Designing a minibinder for a peptidyl-prolyl cis-trans isomerase

The target is a peptidyl-prolyl cis-trans isomerase from Pseudomonadota, possibly a single domain of it: MKSLIAVLATATIASTAFAANAIDKLPSGVVVEHIKQGTGAQPTANDVVRVSYRGTLANGTEFDSSDKHGGPAEFPLGRVIPCWTQGLQKMKVGGKAKLTCPAATAYGDRGVGPIPPNSDLTFEVELIGIGK

The starting binder is: SEELLLRKIALLREYAASIRRRQRAEGREAFGEEAITEEQLDHLEKMLKGAEEGAREGNEAAEKYLYSVVFANFKFNRQAKEILEEQ

Here is the predicted structure of the unmutated complex.
């Protein structure tokens, strides 16, 4: 009798812990926080991905977004920064995630365009599809 | 090499300028869904200048940044692929 009651209470606690966003922490320091889990295909490093995205500096300043370019765009994962190559392979089509990119996985210790030296980047990315 | 990267950027900037001239001369309505707004062309030019500056400074990330700029601009990208694949 008493062991069945204890099992019920344990199961209730486990259910509430599952509500948090899933996080993949990669060896490179890239962090993938899944805001919405996708149900579709998972890309590989040789794929082209179709995405909507917004990129921000550590201070929250937006440096780029797909909206500034007229909507979703397609990126060969072999041609992007290592953060995206690694991070998007943790996602499935239909998913949305926050990628945290250490500078070493982004544009490194030198600045380029709107990105200062040694910049950690944040991207909100929606994986819309894997290309044709 | 830095010289090849700078040549690619120069060609891409010239191509973007050509799109702007044609759209101004013919009106953007003539290009339908393929039309690129002046605001989008201004943003593209700013980003291409950033890639050029990085390349001239020997920044190893400049080529990856250039590819991100071109791929993000998907209407421009469809025509720019030949320039990027020239190697």
């Amino acid at each position: 009798m008493k062991s069945l009651i204890a099992v019920l209470a344990t199961a209730t606690i486990a259910s509430t812990a599952f509500a948090a966003n899933a996080i993949d922490k990669l060896p490179s320091g890239v962090v993938v926080e899944h805001i919405k889990q996708g149900t579709g295909a998972q890309p590989t490093a040789n794929d082209v991905v179709r995405v909507s995205y917004r990129g921000t500096l550590a201070n929250g300043t937006e440096f780029d977004s797909s909206d500034k370019h007229g909507g979703p765009a397609e990126f060969p994962l072999g041609r992007v920064i290592p953060c995206w190559t690694q991070g998007l392979q943790k996602m499935k089509v239909g998913g949305k995630a926050k990628l945290t990119c250490p500078a070493a996985t982004a544009y490194g210790d030198r600045g380029v365009g709107p990105i200062p030296p040694n910049s950690d980047l944040t991207f909100e990315v929606e994986l819309i599809g894997i290309g044709k | 090499s830095e010289e090849l990267l700078l040549r690619k950027i120069a060609l891409l900037r010239e191509y973007a300028a050509s799109i702007r001239r044609r759209q101004r001369a013919e009106g953007r309505e003539a290009f339908g869904e393929e039309a690129i707004t002046e605001e989008q062309l201004d943003h593209l030019e700013k980003m291409l200048k950033g890639a050029e500056e990085g390349a001239r400074e020997g920044n190893e990330a400049a080529e990856k940044y250039l590819y991100s700029v071109v791929f993000a601009n998907f209407k421009f990208n469809r025509q720019a692929k030949e320039i990027l694949e020239e190697q």

All structures and binding changes described here are computed predictions, not experimental observations.

1. Q: The template, meaning the best design so far, is initially the starting binder. Its Tyr65 rests against target Tyr107, Val112, Gly113 and Pro114, while its Phe74 grazes target His69 and Pro72. Does Y65E+F74L raise binding? A: It doesn't; predicted binding falls sharply. The variant has no reliable bound pose. A charged glutamate probably suits that largely nonpolar patch poorly, though the two swaps cannot be judged separately.

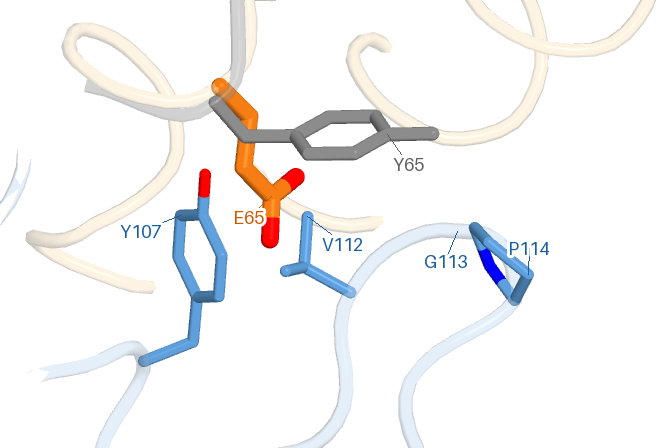
Y65E, overlaid on the template's pose, with the old side chain gray, the new one orange and target Tyr107, Val112, Gly113 and Pro114 blue. Dashes in these pictures mark polar contacts in a single prediction; only those that persist from model to model count as bonds in the text.

2. Q: Binder Asn73 touches and hydrogen-bonds to target His69, and binder Phe74 lies at the fringe of the interface. What is the expected outcome of N73Q+F74Y? A: Probably unchanged binding, so the template stays. Gln73 bonds to the backbone of His69, and Tyr74 only brushes target Pro72. One polar link seems to substitute for another.

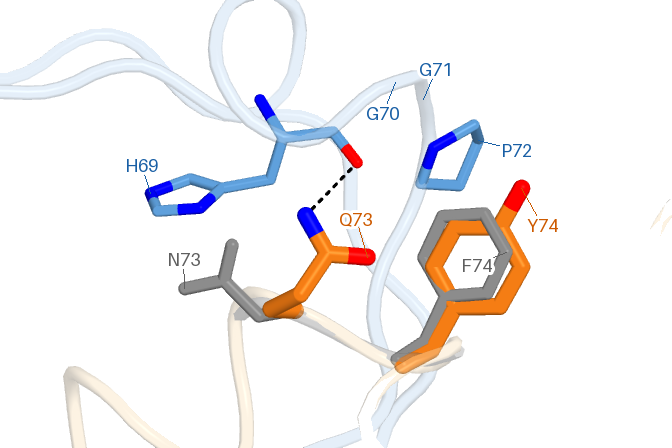
N73Q+F74Y near target His69, Gly70, Gly71 and Pro72.

3. Q: Binder His43 leans on target Lys68, and binder Ala72 on target His69 and Phe75. Does H43S+A72M improve complementarity? A: No, modelled binding worsens. Ser43 makes no lasting contact, while Met72 additionally reaches target Tyr53 and Asp64. Methionine may crowd this recess, or the lost histidine contact may matter.

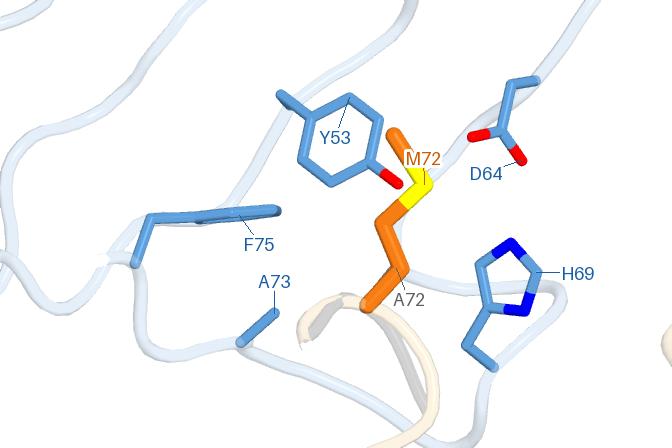
A72M among target Tyr53, Asp64, His69, Ala73 and Phe75.

4. Q: Could N73S alone, replacing the binder asparagine that touches and bonds to target His69, give a tighter hold? A: Yes, a tighter hold is predicted, and this becomes the template. Ser73 keeps a hydrogen bond to His69 without pressing against it. A short hydroxyl side chain may supply that bond more comfortably than the longer amides of asparagine or glutamine.

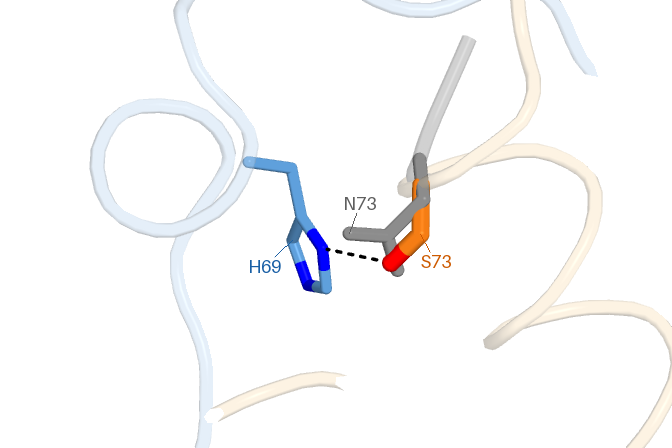
N73S beside target His69.

5. Q: Binder Ile36, in a loop, has no persistent target contact, and binder Glu57 makes a backbone hydrogen bond with target Arg110. Does I36M+E57R raise binding? A: It does in the prediction, and both swaps join the template. Met36 stays off the target, Arg57 keeps the bond, and binder Gly50 gains a backbone-to-backbone bond with target Gly113. The loop around Gly113 may be seated better, but neither swap can claim the credit alone.

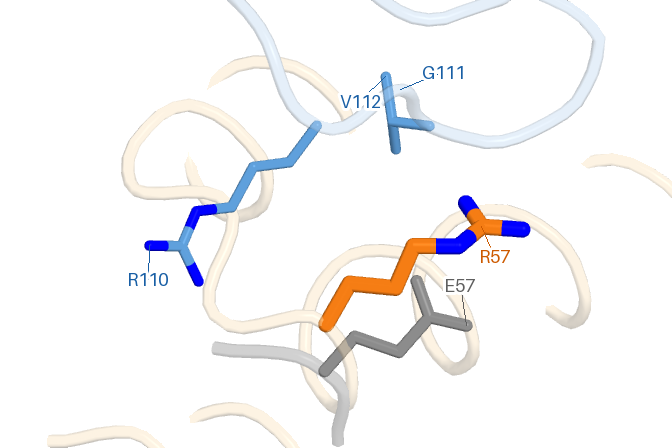
E57R near target Arg110, Gly111 and Val112.

6. Q: Binder Lys64 bonds to the backbone of target Val80 and touches Ile81. What is the expected outcome of K64Y? A: Probably unchanged binding, and the swap is not kept. Tyr64 gives up the bond but lies across target Arg79, Val80, Ile81 and Pro82. Elsewhere, binder Lys75 gains a bond to target Pro72's backbone, while binder His43 and Met47 lose contacts. The gains and losses seem to cancel.

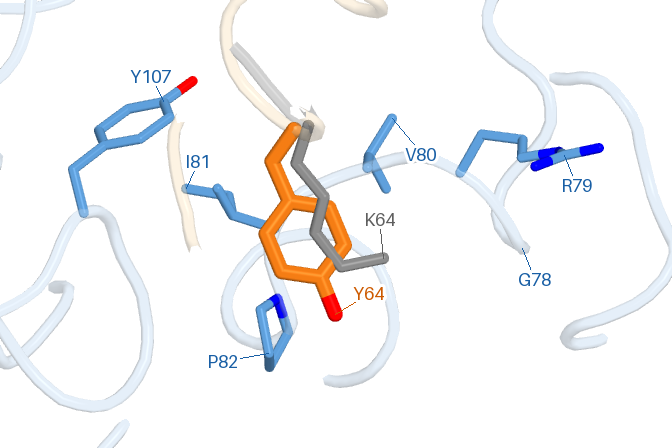
K64Y beside target Arg79, Val80, Ile81 and Pro82.

7. Q: Binder Ala61 sits against target Tyr107. Does A61Y improve complementarity? A: No, computed binding is about the same, and alanine stays. Tyr61 still meets Tyr107 and also reaches target Gly108. There appears to be room for a ring here, but little reward for it.

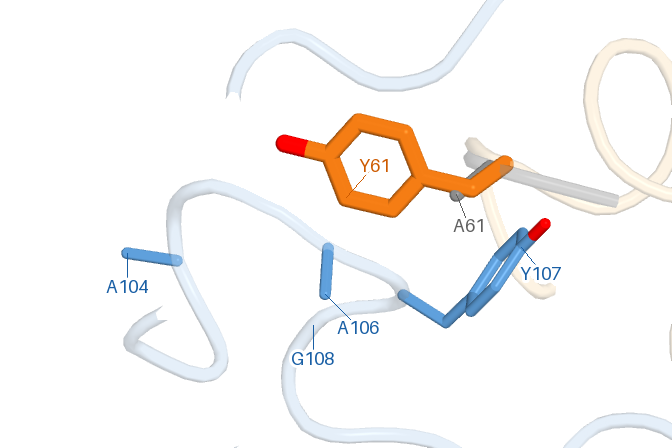
A61Y beside target Tyr107 and Gly108.

8. Q: Binder Lys64 contacts target Val80 and Ile81, and binder Phe71 covers target Phe75 and Pro76. Could K64Q+F71N give a tighter hold? A: No, the predicted hold is looser. Gln64 keeps the backbone bond to Val80 but leaves Ile81, and Asn71 touches only Phe75. Binder Ala72 loses Phe75, although binder His43 gains a bond to target His69. Thinner nonpolar packing from either swap is a plausible cause.

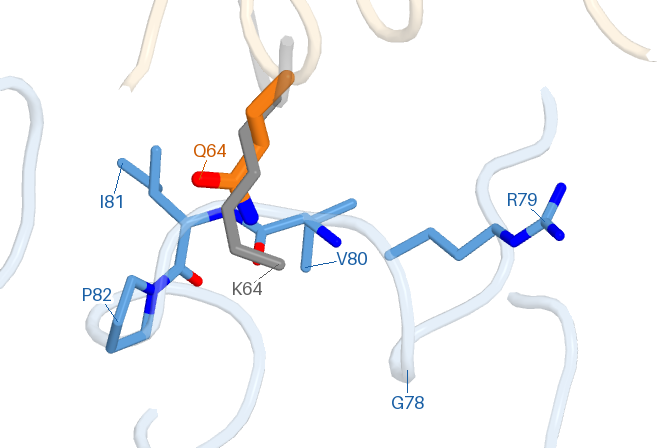
K64Q near target Arg79, Val80, Ile81 and Pro82.

9. Q: In the present template, binder His43 bonds to target Asp64 and touches Lys68 and His69, while binder Phe71 lies on target Phe75 and Pro76. Does H43V+F71Y raise binding? A: It does, as modelled, and the pair enters the template. Tyr71 preserves both ring contacts, Val43 merely skims Lys68 and His69, and binder Met47 loses touch with Asp64. The contacts do not explain the gain or reveal which swap delivers it.

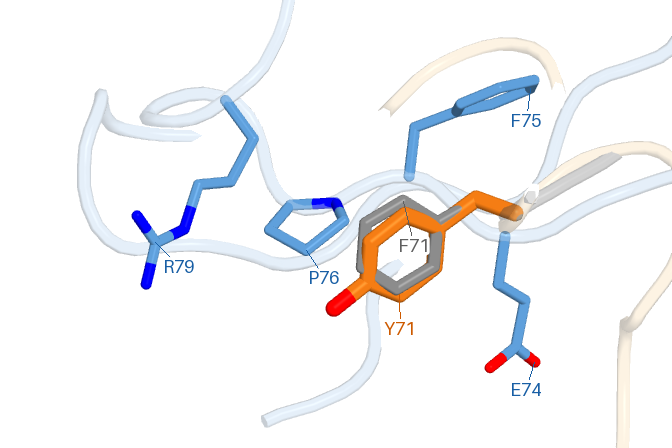
F71Y against target Glu74, Phe75, Pro76 and Arg79.

10. Q: Binder Tyr65 covers target Tyr107 and the Val112 to Pro114 stretch, and binder Tyr67 both touches and bonds to target Arg79. What is the expected outcome of Y65S+Y67D? A: Probably greatly diminished binding. No trustworthy pose emerges. Aspartate could in principle pair with Arg79, but removing both rings likely strips away too much contact surface.

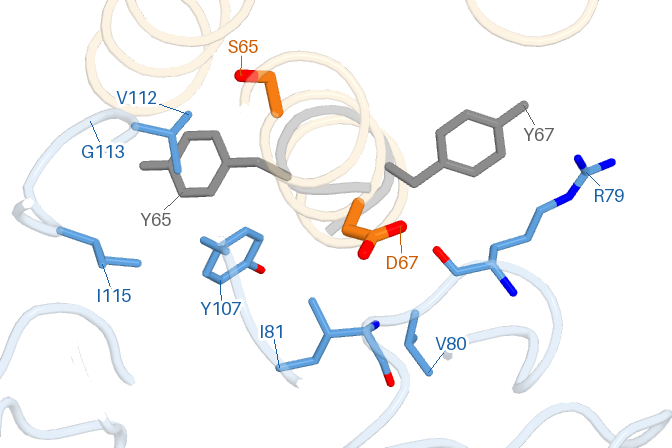
Y65S+Y67D, overlaid on the template's pose, near target Arg79, Tyr107, Val112 and Gly113.

11. Q: Binder Tyr65 fills the same patch beside target Tyr107, and binder Ser73 bonds to target His69. Does Y65E+S73A improve complementarity? A: No, predicted binding worsens drastically, again without a dependable pose. Alanine cannot make the serine's bond, which may contribute. Still, every variant lacking Tyr65 has fared this way whatever the accompanying swap, suggesting that its ring is an anchor.

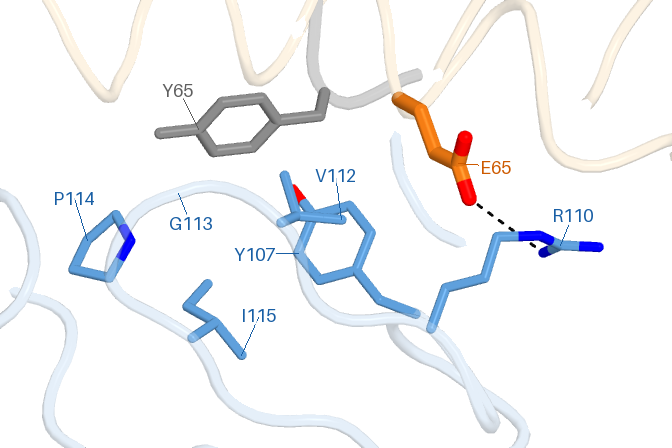
Y65E near target Tyr107, Val112, Gly113 and Pro114.

12. Q: Binder Lys64 now touches target Val80, Ile81 and Pro82 and bonds to Val80's backbone, while binder Tyr71 rests on target Phe75 and Pro76. Could K64W+Y71V give a tighter hold? A: No, a much looser hold is expected. Trp64 keeps the packing but not the bond, and Val71 trades Pro76 for target Glu74. Binder Tyr67 picks up Pro76 but loses its bond to target Arg79, and binder Ala72 leaves Phe75. Since a ring at 64 was tolerated in step 6, the smaller residue at 71 is the likelier cause, though tryptophan's bulk may contribute.

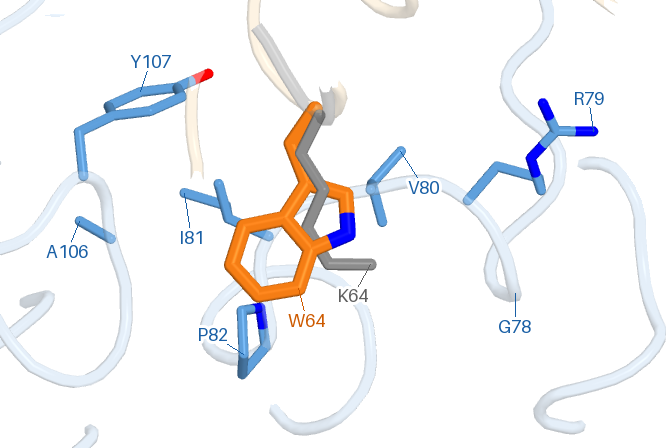
K64W beside target Arg79, Val80, Ile81 and Pro82.

13. Q: Binder Ala51, in the second helix, only just reaches target Val112. Does A51G raise binding? A: It doesn't; it lowers predicted binding severely, leaving no credible pose. So faint a contact hardly accounts for this. Glycine tends to destabilize helices, and here it may loosen the segment that presents binder Gly50 to target Gly113.

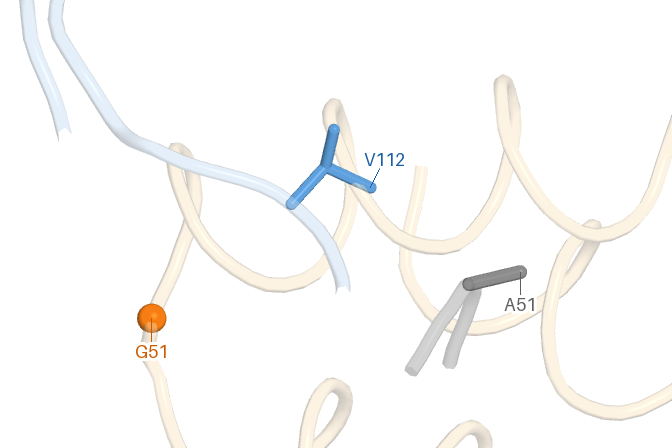
A51G, overlaid on the template's pose, beside target Val112.

14. Q: Binder Tyr71 contacts target Phe75 and Pro76, and binder Ala72 contacts target His69 and Phe75. What is the expected outcome of Y71S+A72G? A: Probably diminished binding. Ser71 retains only Phe75, and Gly72 makes just glancing contact with target His69, Ala73 and Phe75. Both swaps remove packing surface. As with asparagine and valine, a small residue at 71 seems unable to reach Pro76.

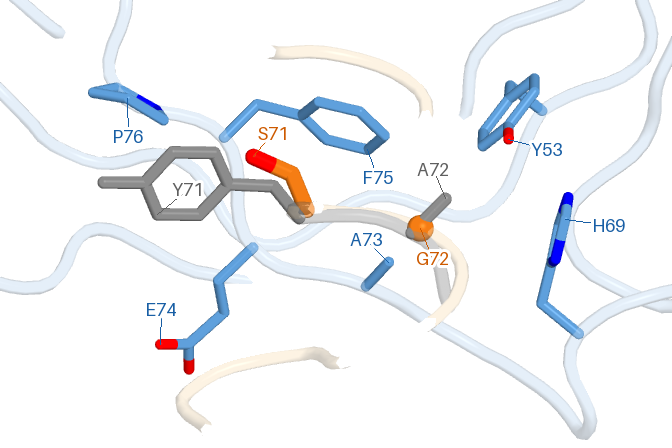
Y71S+A72G facing target His69, Ala73, Phe75 and Pro76.

15. Q: Binder Gln40 and Lys75 each bond to the backbone of target His69; Gln40 also touches that residue, and Lys75 touches target Ala73. Does Q40R+K75L improve complementarity? A: No, computed binding is far worse. Arg40 reproduces the glutamine's contacts, but Leu75 only rests on target Glu74. Farther off, binder Gly50 and Asn59 lose their bonds to the backbones of target Gly113 and Tyr107, respectively. Losing the lysine's link may shift the whole binder, though Arg40 could share the blame.

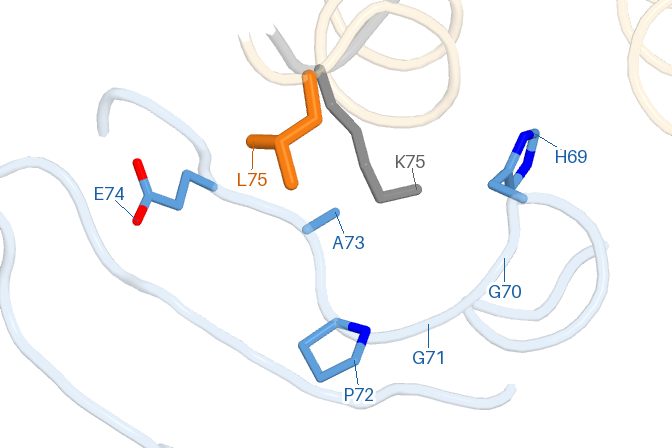
K75L near target His69, Pro72, Ala73 and Glu74.

16. Q: Binder Ala72 nestles against target His69 and Phe75. Could A72H give a tighter hold? A: No, the modelled hold is far looser. Yet His72 hydrogen-bonds to target Tyr53, Asp64 and His69 and still touches Phe75. Crowding and the cost of burying a polar ring may outweigh those bonds. Together with the methionine and glycine variants, this suggests a space sized for alanine.

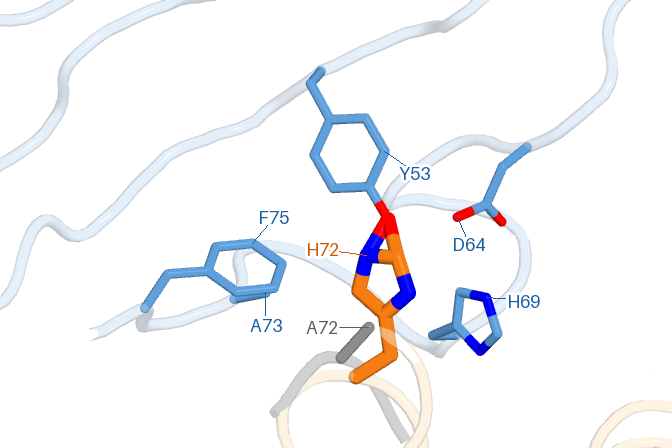
A72H among target Tyr53, Asp64, His69, Ala73 and Phe75.

17. Q: Binder Arg57 makes a backbone hydrogen bond with target Arg110. Does R57K raise binding? A: It doesn't; predicted binding is flat, and arginine stays. Lys57 makes the same bond, as glutamate did. A backbone link needs no particular side chain, and the positive charge is unchanged, which probably explains the tie.

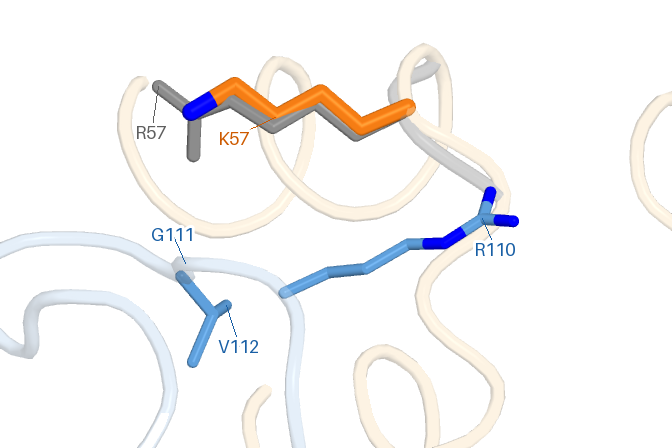
R57K near target Arg110, Gly111 and Val112.

18. Q: Binder Lys75 bonds to the backbone of target His69 and touches Ala73. What is the expected outcome of K75S? A: Probably diminished binding. Ser75 bonds to target Glu74's backbone instead, and the link between binder Gly50 and target Gly113 disappears, as in step 15. Lysine seems to offer what serine and leucine cannot: a long reach ending in a hydrogen-bond donor.

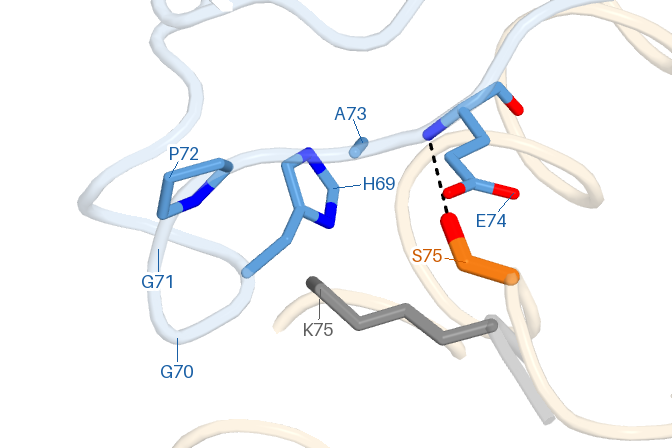
K75S near target His69, Pro72, Ala73 and Glu74.

The best design overall is the template from step 9. It carries I36M+H43V+E57R+F71Y+N73S, has a confidently modelled interface, and is predicted to bind far better than the starting binder: SEELLLRKIALLREYAASIRRRQRAEGREAFGEEAMTEEQLDVLEKMLKGAEEGARRGNEAAEKYLYSVVYASFKFNRQAKEILEEQ

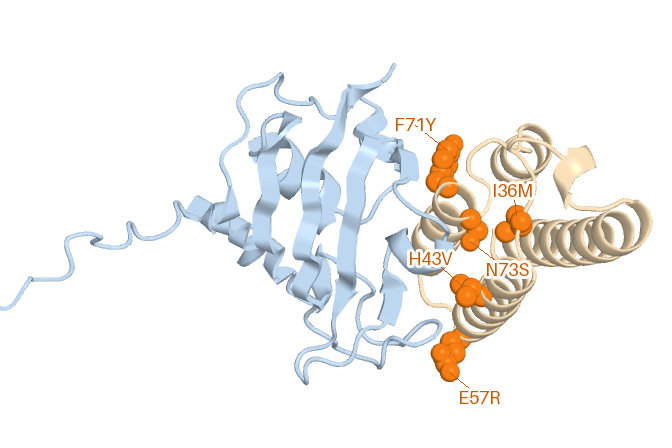
The final complex, with the target pale blue, the binder pale orange and side chains that differ from the start as orange spheres.

The predictions favor a binder whose third helix lays aromatic rings on the target: Tyr65 on target Tyr107 and Val112 to Pro114, Tyr67 on target Arg79, and tyrosine or phenylalanine at 71 on target Phe75 and Pro76. The evidence for these rings comes from paired swaps and is strongest at 65 and 71. Around target His69, the predictions prefer a small alanine at binder position 72, a short hydrogen-bonding serine at 73 and a long lysine at 75.

Binder Gln40 and Met47 also meet His69, binder Glu85 forms a salt bridge with Arg79, and binder residues 50 and 57 to 59 tie down the target's Tyr107 to Gly113 loop through backbone hydrogen bonds. Binder positions 57, 61 and 64 appear more forgiving, accepting lysine, tyrosine and tyrosine, respectively.

The changes to avoid, by these predictions, are shrinking the rings, enlarging Ala72, shortening Lys75 and putting glycine at 51. Extra contacts alone do not promise better predicted binding on this target; each side chain also has to fit its space.